The target is a DUF6455 domain-containing protein from Sulfitobacter, or possibly one domain of it. Its site is mostly helical, with an adjoining loop, and mixes hydrophobic and charged side chains.

Target sequence: MALQFSEMTIEKFEDRMRLRRRMLQATGAALGEGSAWPTTQKDIRASVQNCCACDSEADCQAWLARHPVADAPPSFCKNHDAILRQKKAL

The binder is a nanobody, numbered sequentially, which starts as: QVQLVESGGGLVQPGGSLRLSCAASGFTISNYIMTWVRQAPGKGPEWIAVIYSNGSTDRTDSTKGRFTISRDNAKNTLYLQMTSLKPEDTALYYCAKYDTYYYYDDYRGPGTQVTVSS

Here is the predicted structure of the unmutated complex.
């Protein structure tokens, strides 16, 4: 079993964690202290894996620069549906 | 303030085992994504394993399942159990904290040295 992390540099991992954090903040999906989704802890691992495997890093960075606050993530975001589910449950 | 202090490193023979500890203070580790990272002399840092707030984990394939991340929430301590150690595992090992709430709340400790040598 090869996890996506096995081919990732620490610098890339940290950059992806920062983008995940910015996306959660911009869309209102990050609440409180810590890294957990408020409604389901199962999604935290998947959300990190999605950002680490994401092919749209440049588009993500550009979108975040233009949207400090947004109602939904962009359609290319692998966490799009999970973010919307978390927001609906809030 | 936030502190991470690693311990448990040392000199060990090939095939041996060590358990590294990362004692955390100033925050509750179960609320964060925590990782182990290693850096050999003259090389770039290498990600080893991550434990998520819900307790699930991922680890690098490069160590071939020999290293396991865990934590003890009551002791606010992160662990790395290392087995079947090889000379290529010689490195400085450190833990790191990641926060989803604020961009600049990330932190890492100074590390503990592991040396695998006959």
């Amino acid at each position: 079993m090869a996890l996506q992390f096995s081919e990732m540099t620490i610098e890339k991992f940290e950059d992806r964690m920062r983008l995940r954090r910015r996306m959660l903040q911009a869309t209102g999906a990050a609440l409180g202290e810590g890294s957990a989704w408020p409604t389901t802890q199962k999604d935290i691992r998947a959300s990190v894996q999605n950002c680490c495997a994401c092919d749209s890093e440049a588009d993500c960075q550009a979108w975040l620069a233009r949207h400090p606050v947004a109602d939904a993530p962009p359609s290319f975001c692998k966490n799009h549906d999970a973010i919307l589910r978390q927001k609906k449950a809030l | 303030q936030v502190q991470l202090v690693e311990s448990g490193g040392g000199l060990v023979q090939p095939g041996g085992s060590l358990r590294l500890s990362c004692a955390a203070s100033g925050f509750t580790i179960s609320n964060y994504i925590m990782t182990w990272v290693r850096q050999a002399p003259g090389k770039g840092p290498e990600w080893i394993a991550v434990i998520y707030s819900n307790g699930s984990t991922d680890r690098t394939d490069s160590t071939k399942g020999r290293f396991t991340i865990s934590r003890d929430n009551a002791k606010n301590t992160l662990y790395l159990q290392m087995t079947s150690l090889k000379p290529e595992d010689t490195a400085l090992y450190y833990c790191a904290k990641y926060d989803t709430y604020y961009y600049y709340d990330d932190y890492r400790g100074p590390g503990t040295q592991v040396t695998v040598s006959s």

Initially, the binder's framework covers target Phe5 and Ile10, CDR2 meets the helix bearing target Arg45, and CDR1 and CDR3 reach the target's Met17 helix and Leu31 loop. Every structure here, and every gain, loss or tie, is a computational estimate rather than a measurement.

Checked in silico, I33Q+T57D looks like a downgrade. Binder Ile33 originally rests against target Met17 and Ser35, while binder Thr57 grazes target Arg45. The mutant cannot be placed reliably; losing a hydrophobic side chain may matter, but either change could be responsible.

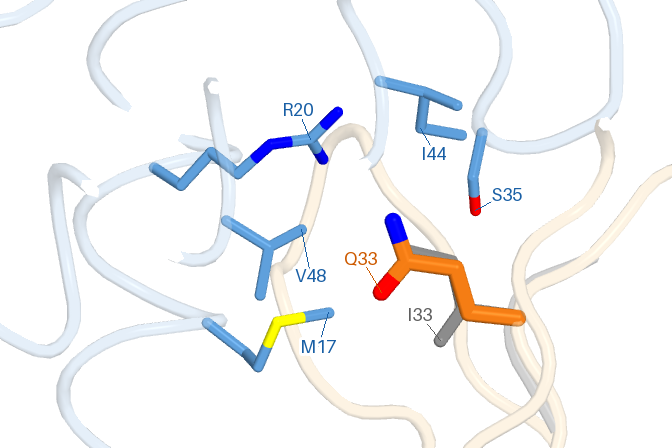
I33Q overlaid on the earlier pose, with the old side chain gray, the new one orange, and target residues, including Met17 and Ser35, blue. Here and below, any dashes link polar atoms that lie close in one sampled model; the text goes by what most predictions agree on, which may be fewer bonds.

The bottom line on Y52T+Y103N is poorer predicted binding. In the parent sequence, Tyr52 lies against target Ile44, Arg45 and Val48, and Tyr103 brushes target Gln25. No dependable pose emerges, though threonine is probably too short to cover the same surface.

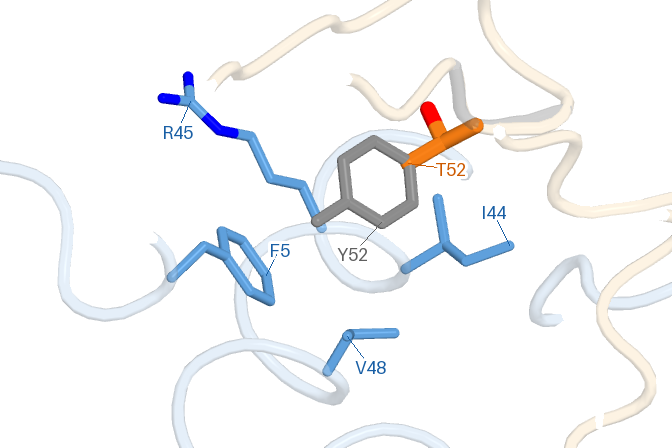
Y52T overlaid on the earlier pose, near target Ile44, Arg45 and Val48.

According to the prediction, the T57Y mutant binds better than the parent sequence. Both old and new residues only skim target Arg45, so the contacts do not explain the gain. The change is kept.

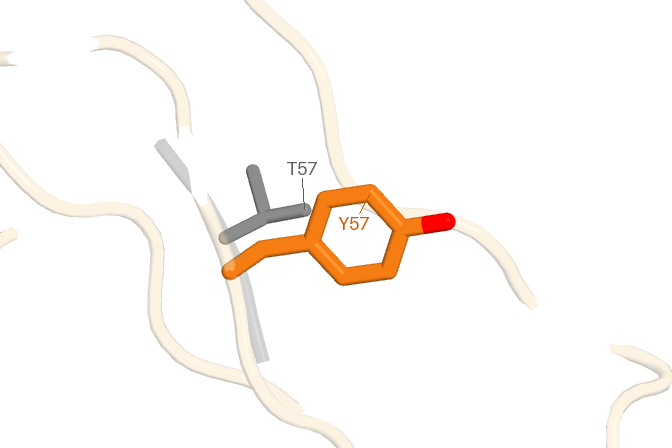
T57Y, with no target residue close enough to draw.

After Y32W+I33V, the binder is expected to show a large loss in affinity. Its Tyr32 previously touches target Glu33 and Gly34, and its Ile33 touches target Met17, Ser35 and Ile44. Enlarging one while shortening the other may spoil the fit, but the new pose is uncertain.

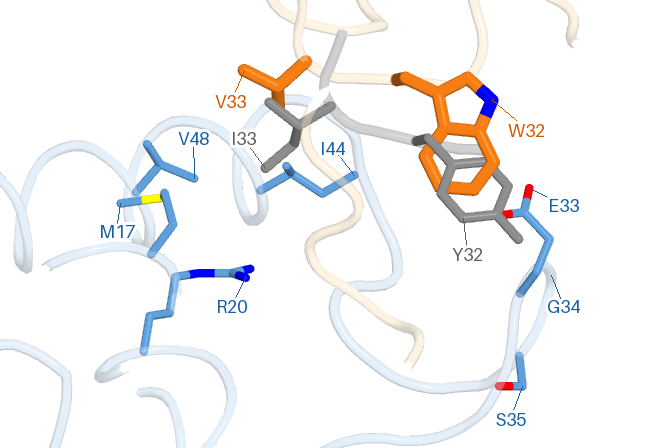
Y32W+I33V near target Met17, Glu33, Gly34 and Ile44.

When I33T+D58L is introduced, modelled binding is greatly weakened. Besides altering binder Ile33, this removes binder Asp58, which contacts target Phe5, forms a salt bridge with Arg45 and hydrogen-bonds to Gln49. Leucine can make neither polar interaction, and the mutant finds no convincing placement.

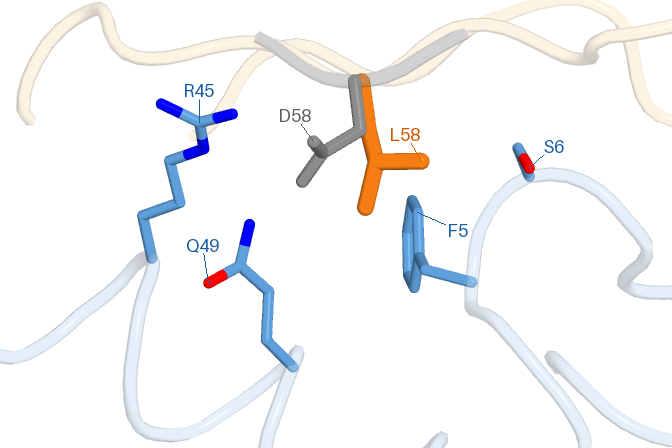
D58L overlaid on the earlier pose, near target Phe5, Arg45 and Gln49.

Carrying D99S, the binder forms a weaker predicted interaction than the parent sequence does. Its Asp99 hardly reaches target Gly34, and the mutant's pose is unresolved, leaving the loss unexplained.

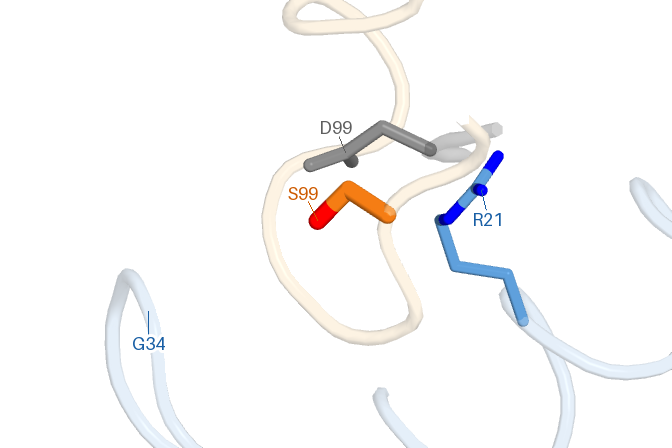
D99S near target Arg21 and Gly34.

In silico, N54D+Y104S looks like a major upgrade. Binder residue 54 gives up a hydrogen bond to the target's Gln41 backbone and contact with Ile44, now just grazing Gln41 and Lys42. Binder residue 104 leaves target Glu14 and gains a backbone hydrogen bond with Arg21. The pose shifts, bringing binder Trp47, Ser53 and Ser56 against target Met8, Trp37 and Arg45, respectively. This reseating may explain the gain, though neither change can be credited alone. Both join the parent sequence.

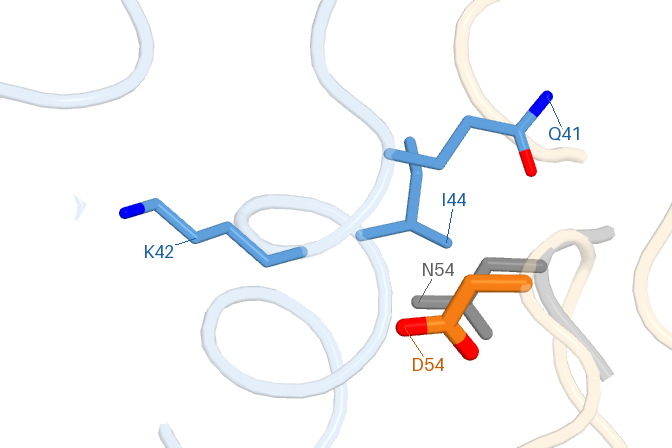
N54D near target Gln41, Lys42 and Ile44.

For Y98S+T100I, the computed verdict is much poorer binding. Binder Tyr98 lies on target Phe13 and hydrogen-bonds to Glu14, whereas serine holds no lasting contact. Binder residue 100 retains its backbone hydrogen bond with target Arg20 but leaves Trp37 and Ile44. Either loss of packing could be costly.

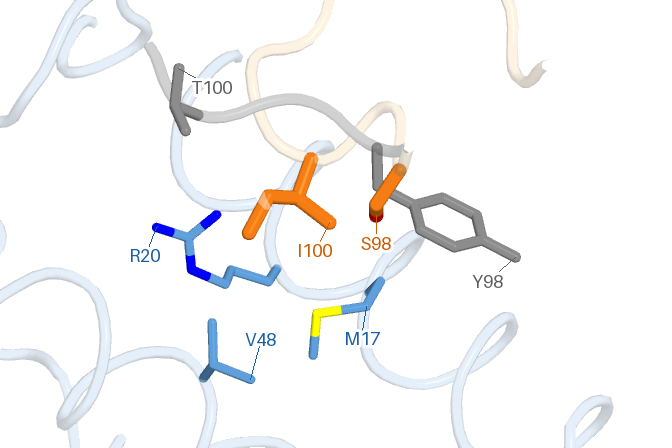
Y98S+T100I near target Met17, Arg20 and Val48, with the old binder overlaid on the new pose.

The prediction has the Y101L mutant binding far worse than the parent sequence. Binder Tyr101 nestles among target Leu24, Leu31, Ile44 and Gln86, pairing backbones with Leu31. Leucine sustains none of this, and neighboring contacts also disappear, suggesting that hydrophobicity cannot replace tyrosine's shape and reach.

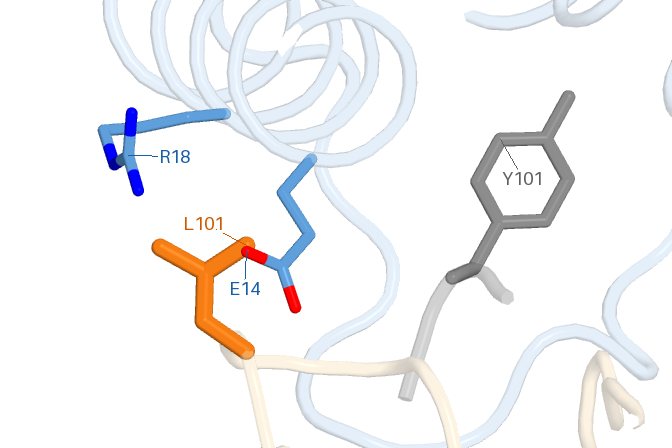
Y101L near target Glu14 and Arg18, with the old binder overlaid on the new pose.

After D58Y, predicted affinity falls steeply. No reliable pose is found, but tyrosine lacks the charge that pairs binder Asp58 with target Arg45. Together with the earlier leucine mutant, this points to a need for the carboxylate.

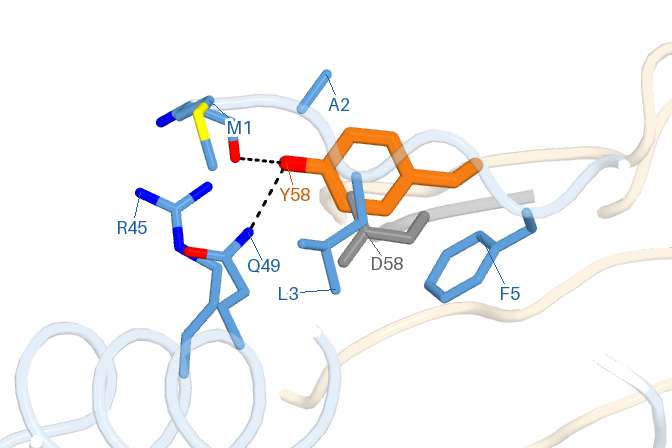
D58Y near target Phe5, Arg45 and Gln49.

When S104R+D106F enters the parent sequence, computed binding is weakened. Target Arg21 loses both a backbone hydrogen bond with binder Ser104 and a salt bridge with binder Asp106. In the shifted pose, the new arginine has no stable partner and the phenylalanine meets target Glu14, apparently a poor exchange.

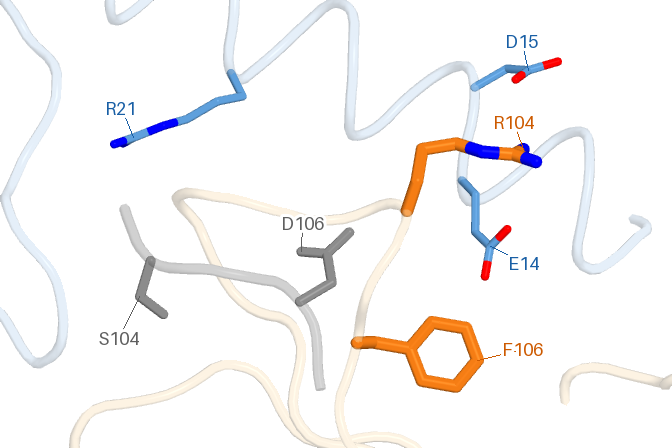
S104R+D106F near target Glu14, Asp15 and Arg21.

With D99Y+D106W, the binder forms a far weaker modelled interaction. Both aspartates lose their salt bridges to target Arg21, and the pose moves. The new tyrosine makes only glancing contact, while the tryptophan rests on target Phe13 and hydrogen-bonds to Glu14. These additions seem not to repay the disruption.

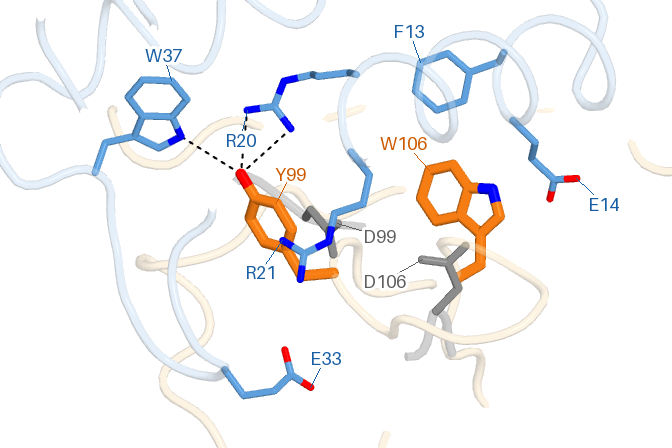
D99Y+D106W near target Phe13, Glu14 and Arg21.

Checked computationally, Y102L looks like a severe downgrade. Binder Tyr102 lies across target Leu31, Ser35 and Trp37 and hydrogen-bonds to the Ser35 backbone. Leucine merely brushes target Gln25 in a shifted pose. The missing ring, the missing hydroxyl or both could account for this.

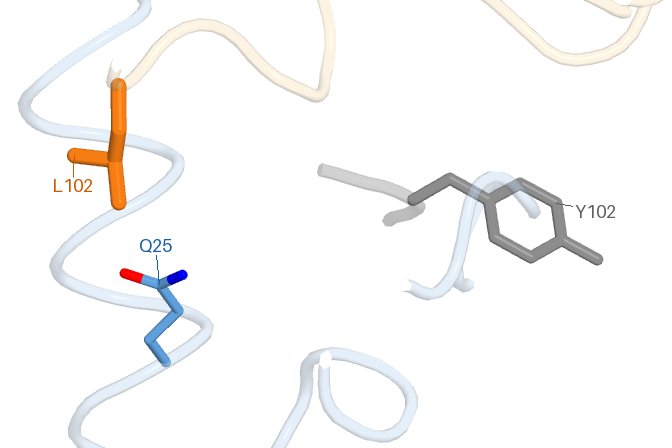
Y102L near target Gln25, with the old binder overlaid on the new pose.

The upshot of Y52W+Y57E is poorer predicted binding. Binder residue 52 keeps target Arg45 and Val48 and adds Phe5, but binder residue 57 loses its backbone hydrogen bond with target Arg45. Among other rearrangements, binder Asp58 releases target Gln49. An acid placed near an arginine, then, need not form a salt bridge.

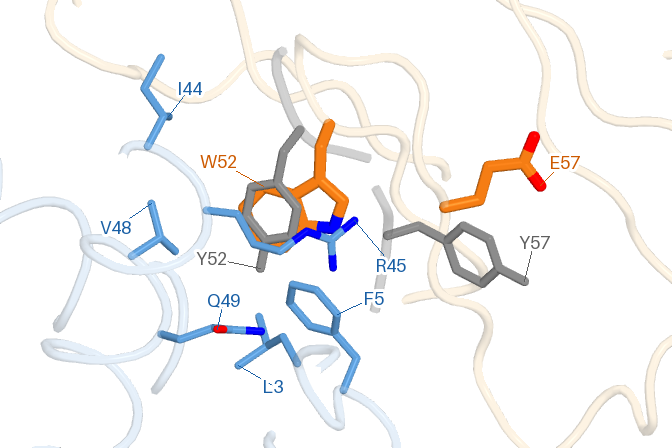
Y52W+Y57E near target Phe5, Arg45, Val48 and Gln49.

According to the prediction, the D99S+Y102F mutant binds better than the parent sequence. Binder Ser99 keeps the backbone hydrogen bond with target Arg20 and replaces the Arg21 salt bridge with simple packing. Binder Phe102 loses the hydrogen bond but still covers target Leu31, Ser35 and Trp37, adding Gly32, so the ring is probably what leucine lacked. Binder Ile33 and Tyr98 also regain target Met17. D99S alone was unfavorable, but in a different parent sequence and pose, so credit cannot be divided. Both changes are carried forward.

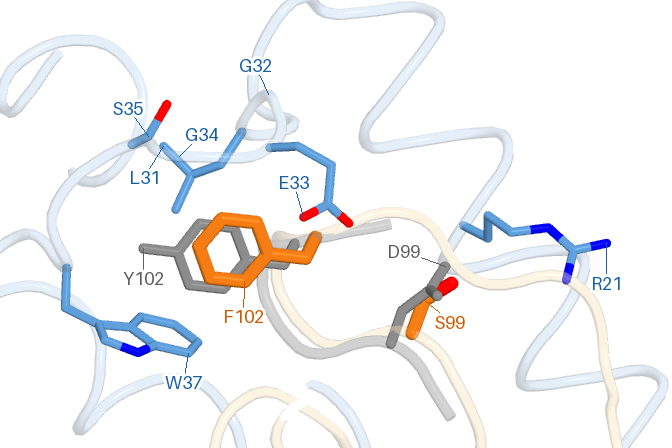
D99S+Y102F near target Arg21, Leu31, Ser35 and Trp37.

After S53H+Y101Q, a large loss in affinity is expected. Binder residue 53 keeps target Trp37 and Gln41 and adds Ile44. Binder Gln101, however, scarcely reaches target Leu31, abandoning the tyrosine's broad contacts, which by now include target Thr40. The Y101L result makes this the likelier cause.

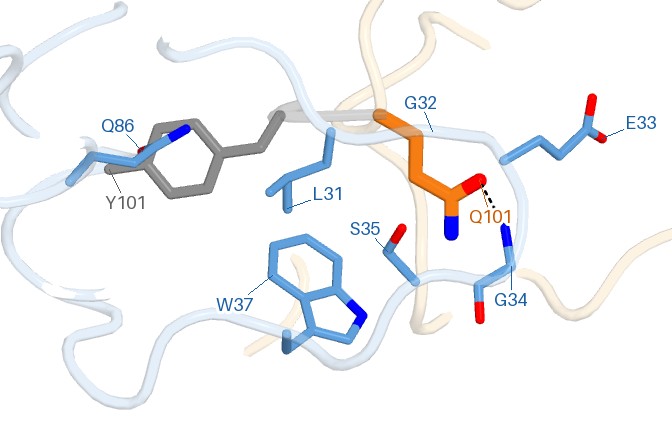
Y101Q near target Leu31, Trp37 and Gln86.

When N31Y is introduced, predicted binding is essentially unchanged. Tyrosine still leans on target Trp37 but lacks asparagine's hydrogen bond to it, and binder Tyr101 loses target Thr40. The larger ring may offset these losses. The parent sequence keeps Asn31.

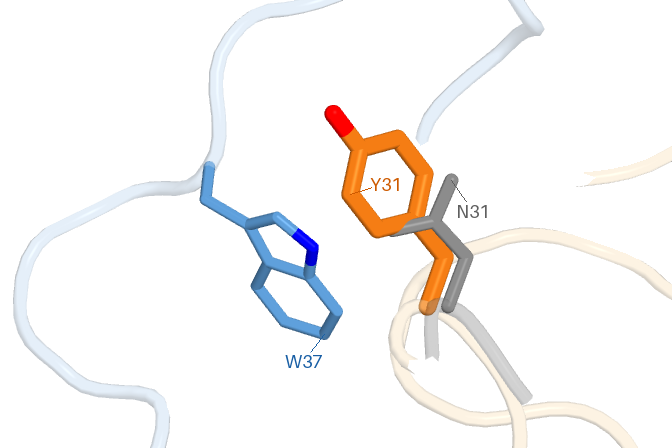
N31Y beside target Trp37.

Carrying I33D+S56G, the binder forms a much weaker computed interaction. Beforehand, its Ile33 touches target Met17 and Ile44, and its Ser56 touches target Arg45. The mutant has no trustworthy pose; a charge between hydrophobic residues is plausibly costly, and glycine may loosen CDR2.

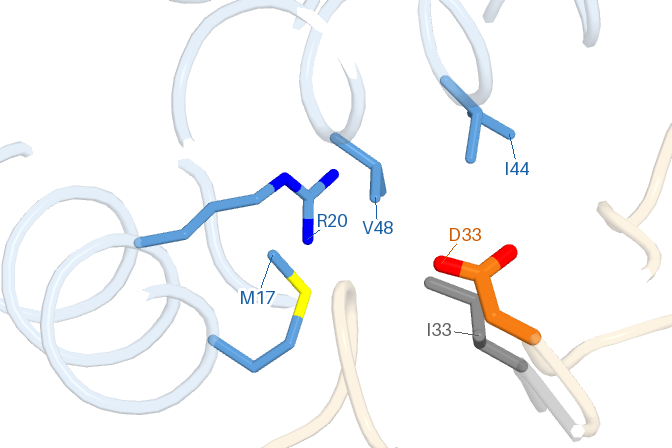
I33D near target Met17, Arg20 and Ile44.

In silico, S99Y looks like a large downgrade. Tyrosine preserves serine's contacts with target Arg20 and Arg21 and adds Leu24. Yet binder Asn31 loses its hydrogen bond to target Trp37, and binder Tyr101 leaves target Thr40. Bulk here may unseat other residues, consistent with the earlier mutant containing D99Y.

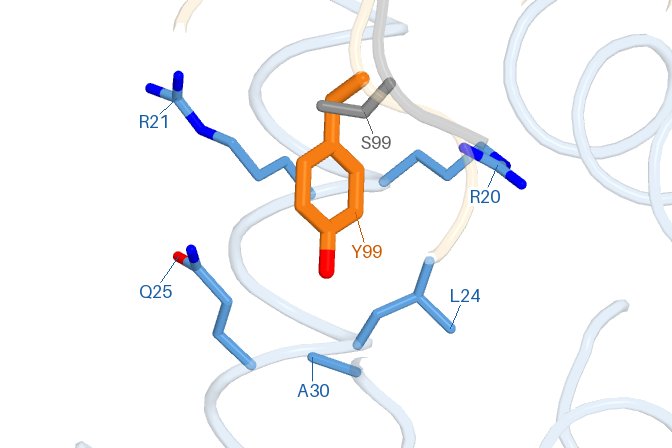
S99Y near target Arg20, Arg21 and Leu24.

The best design overall carries N54D+T57Y+D99S+Y102F+Y104S. It has a confidently modelled interface and is predicted to bind far better than the start.

Final sequence: QVQLVESGGGLVQPGGSLRLSCAASGFTISNYIMTWVRQAPGKGPEWIAVIYSDGSYDRTDSTKGRFTISRDNAKNTLYLQMTSLKPEDTALYYCAKYSTYFYSDDYRGPGTQVTVSS

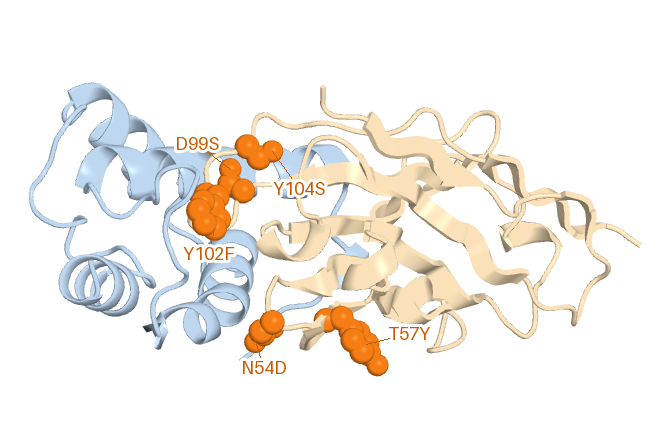
The final complex, with the target pale blue, the binder pale orange and the changed side chains as orange spheres.

For this target, the predictions favor an aromatic CDR3. Binder Tyr101 fits among target Leu24, Leu31 and Ile44, and binder position 102 needs a ring, though not a hydroxyl, against the target's Leu31 to Trp37 loop. They also favor an acid at binder position 58, facing target Arg45 and Gln49, and tyrosine at binder position 57, for unclear reasons.

Paired changes give less direct support to the binder's hydrophobic Ile33, aromatic Tyr52 and Tyr98, the Asp54 and Ser104 combination, and acidic Asp106, which ends up paired with target Arg18 and Arg21. A small residue suits binder position 99 in the final pose. The changes to avoid in the binder are removing the rings at 101 and 102, neutralizing 58, adding bulk at 99 and, probably, making 33 polar or 106 aromatic.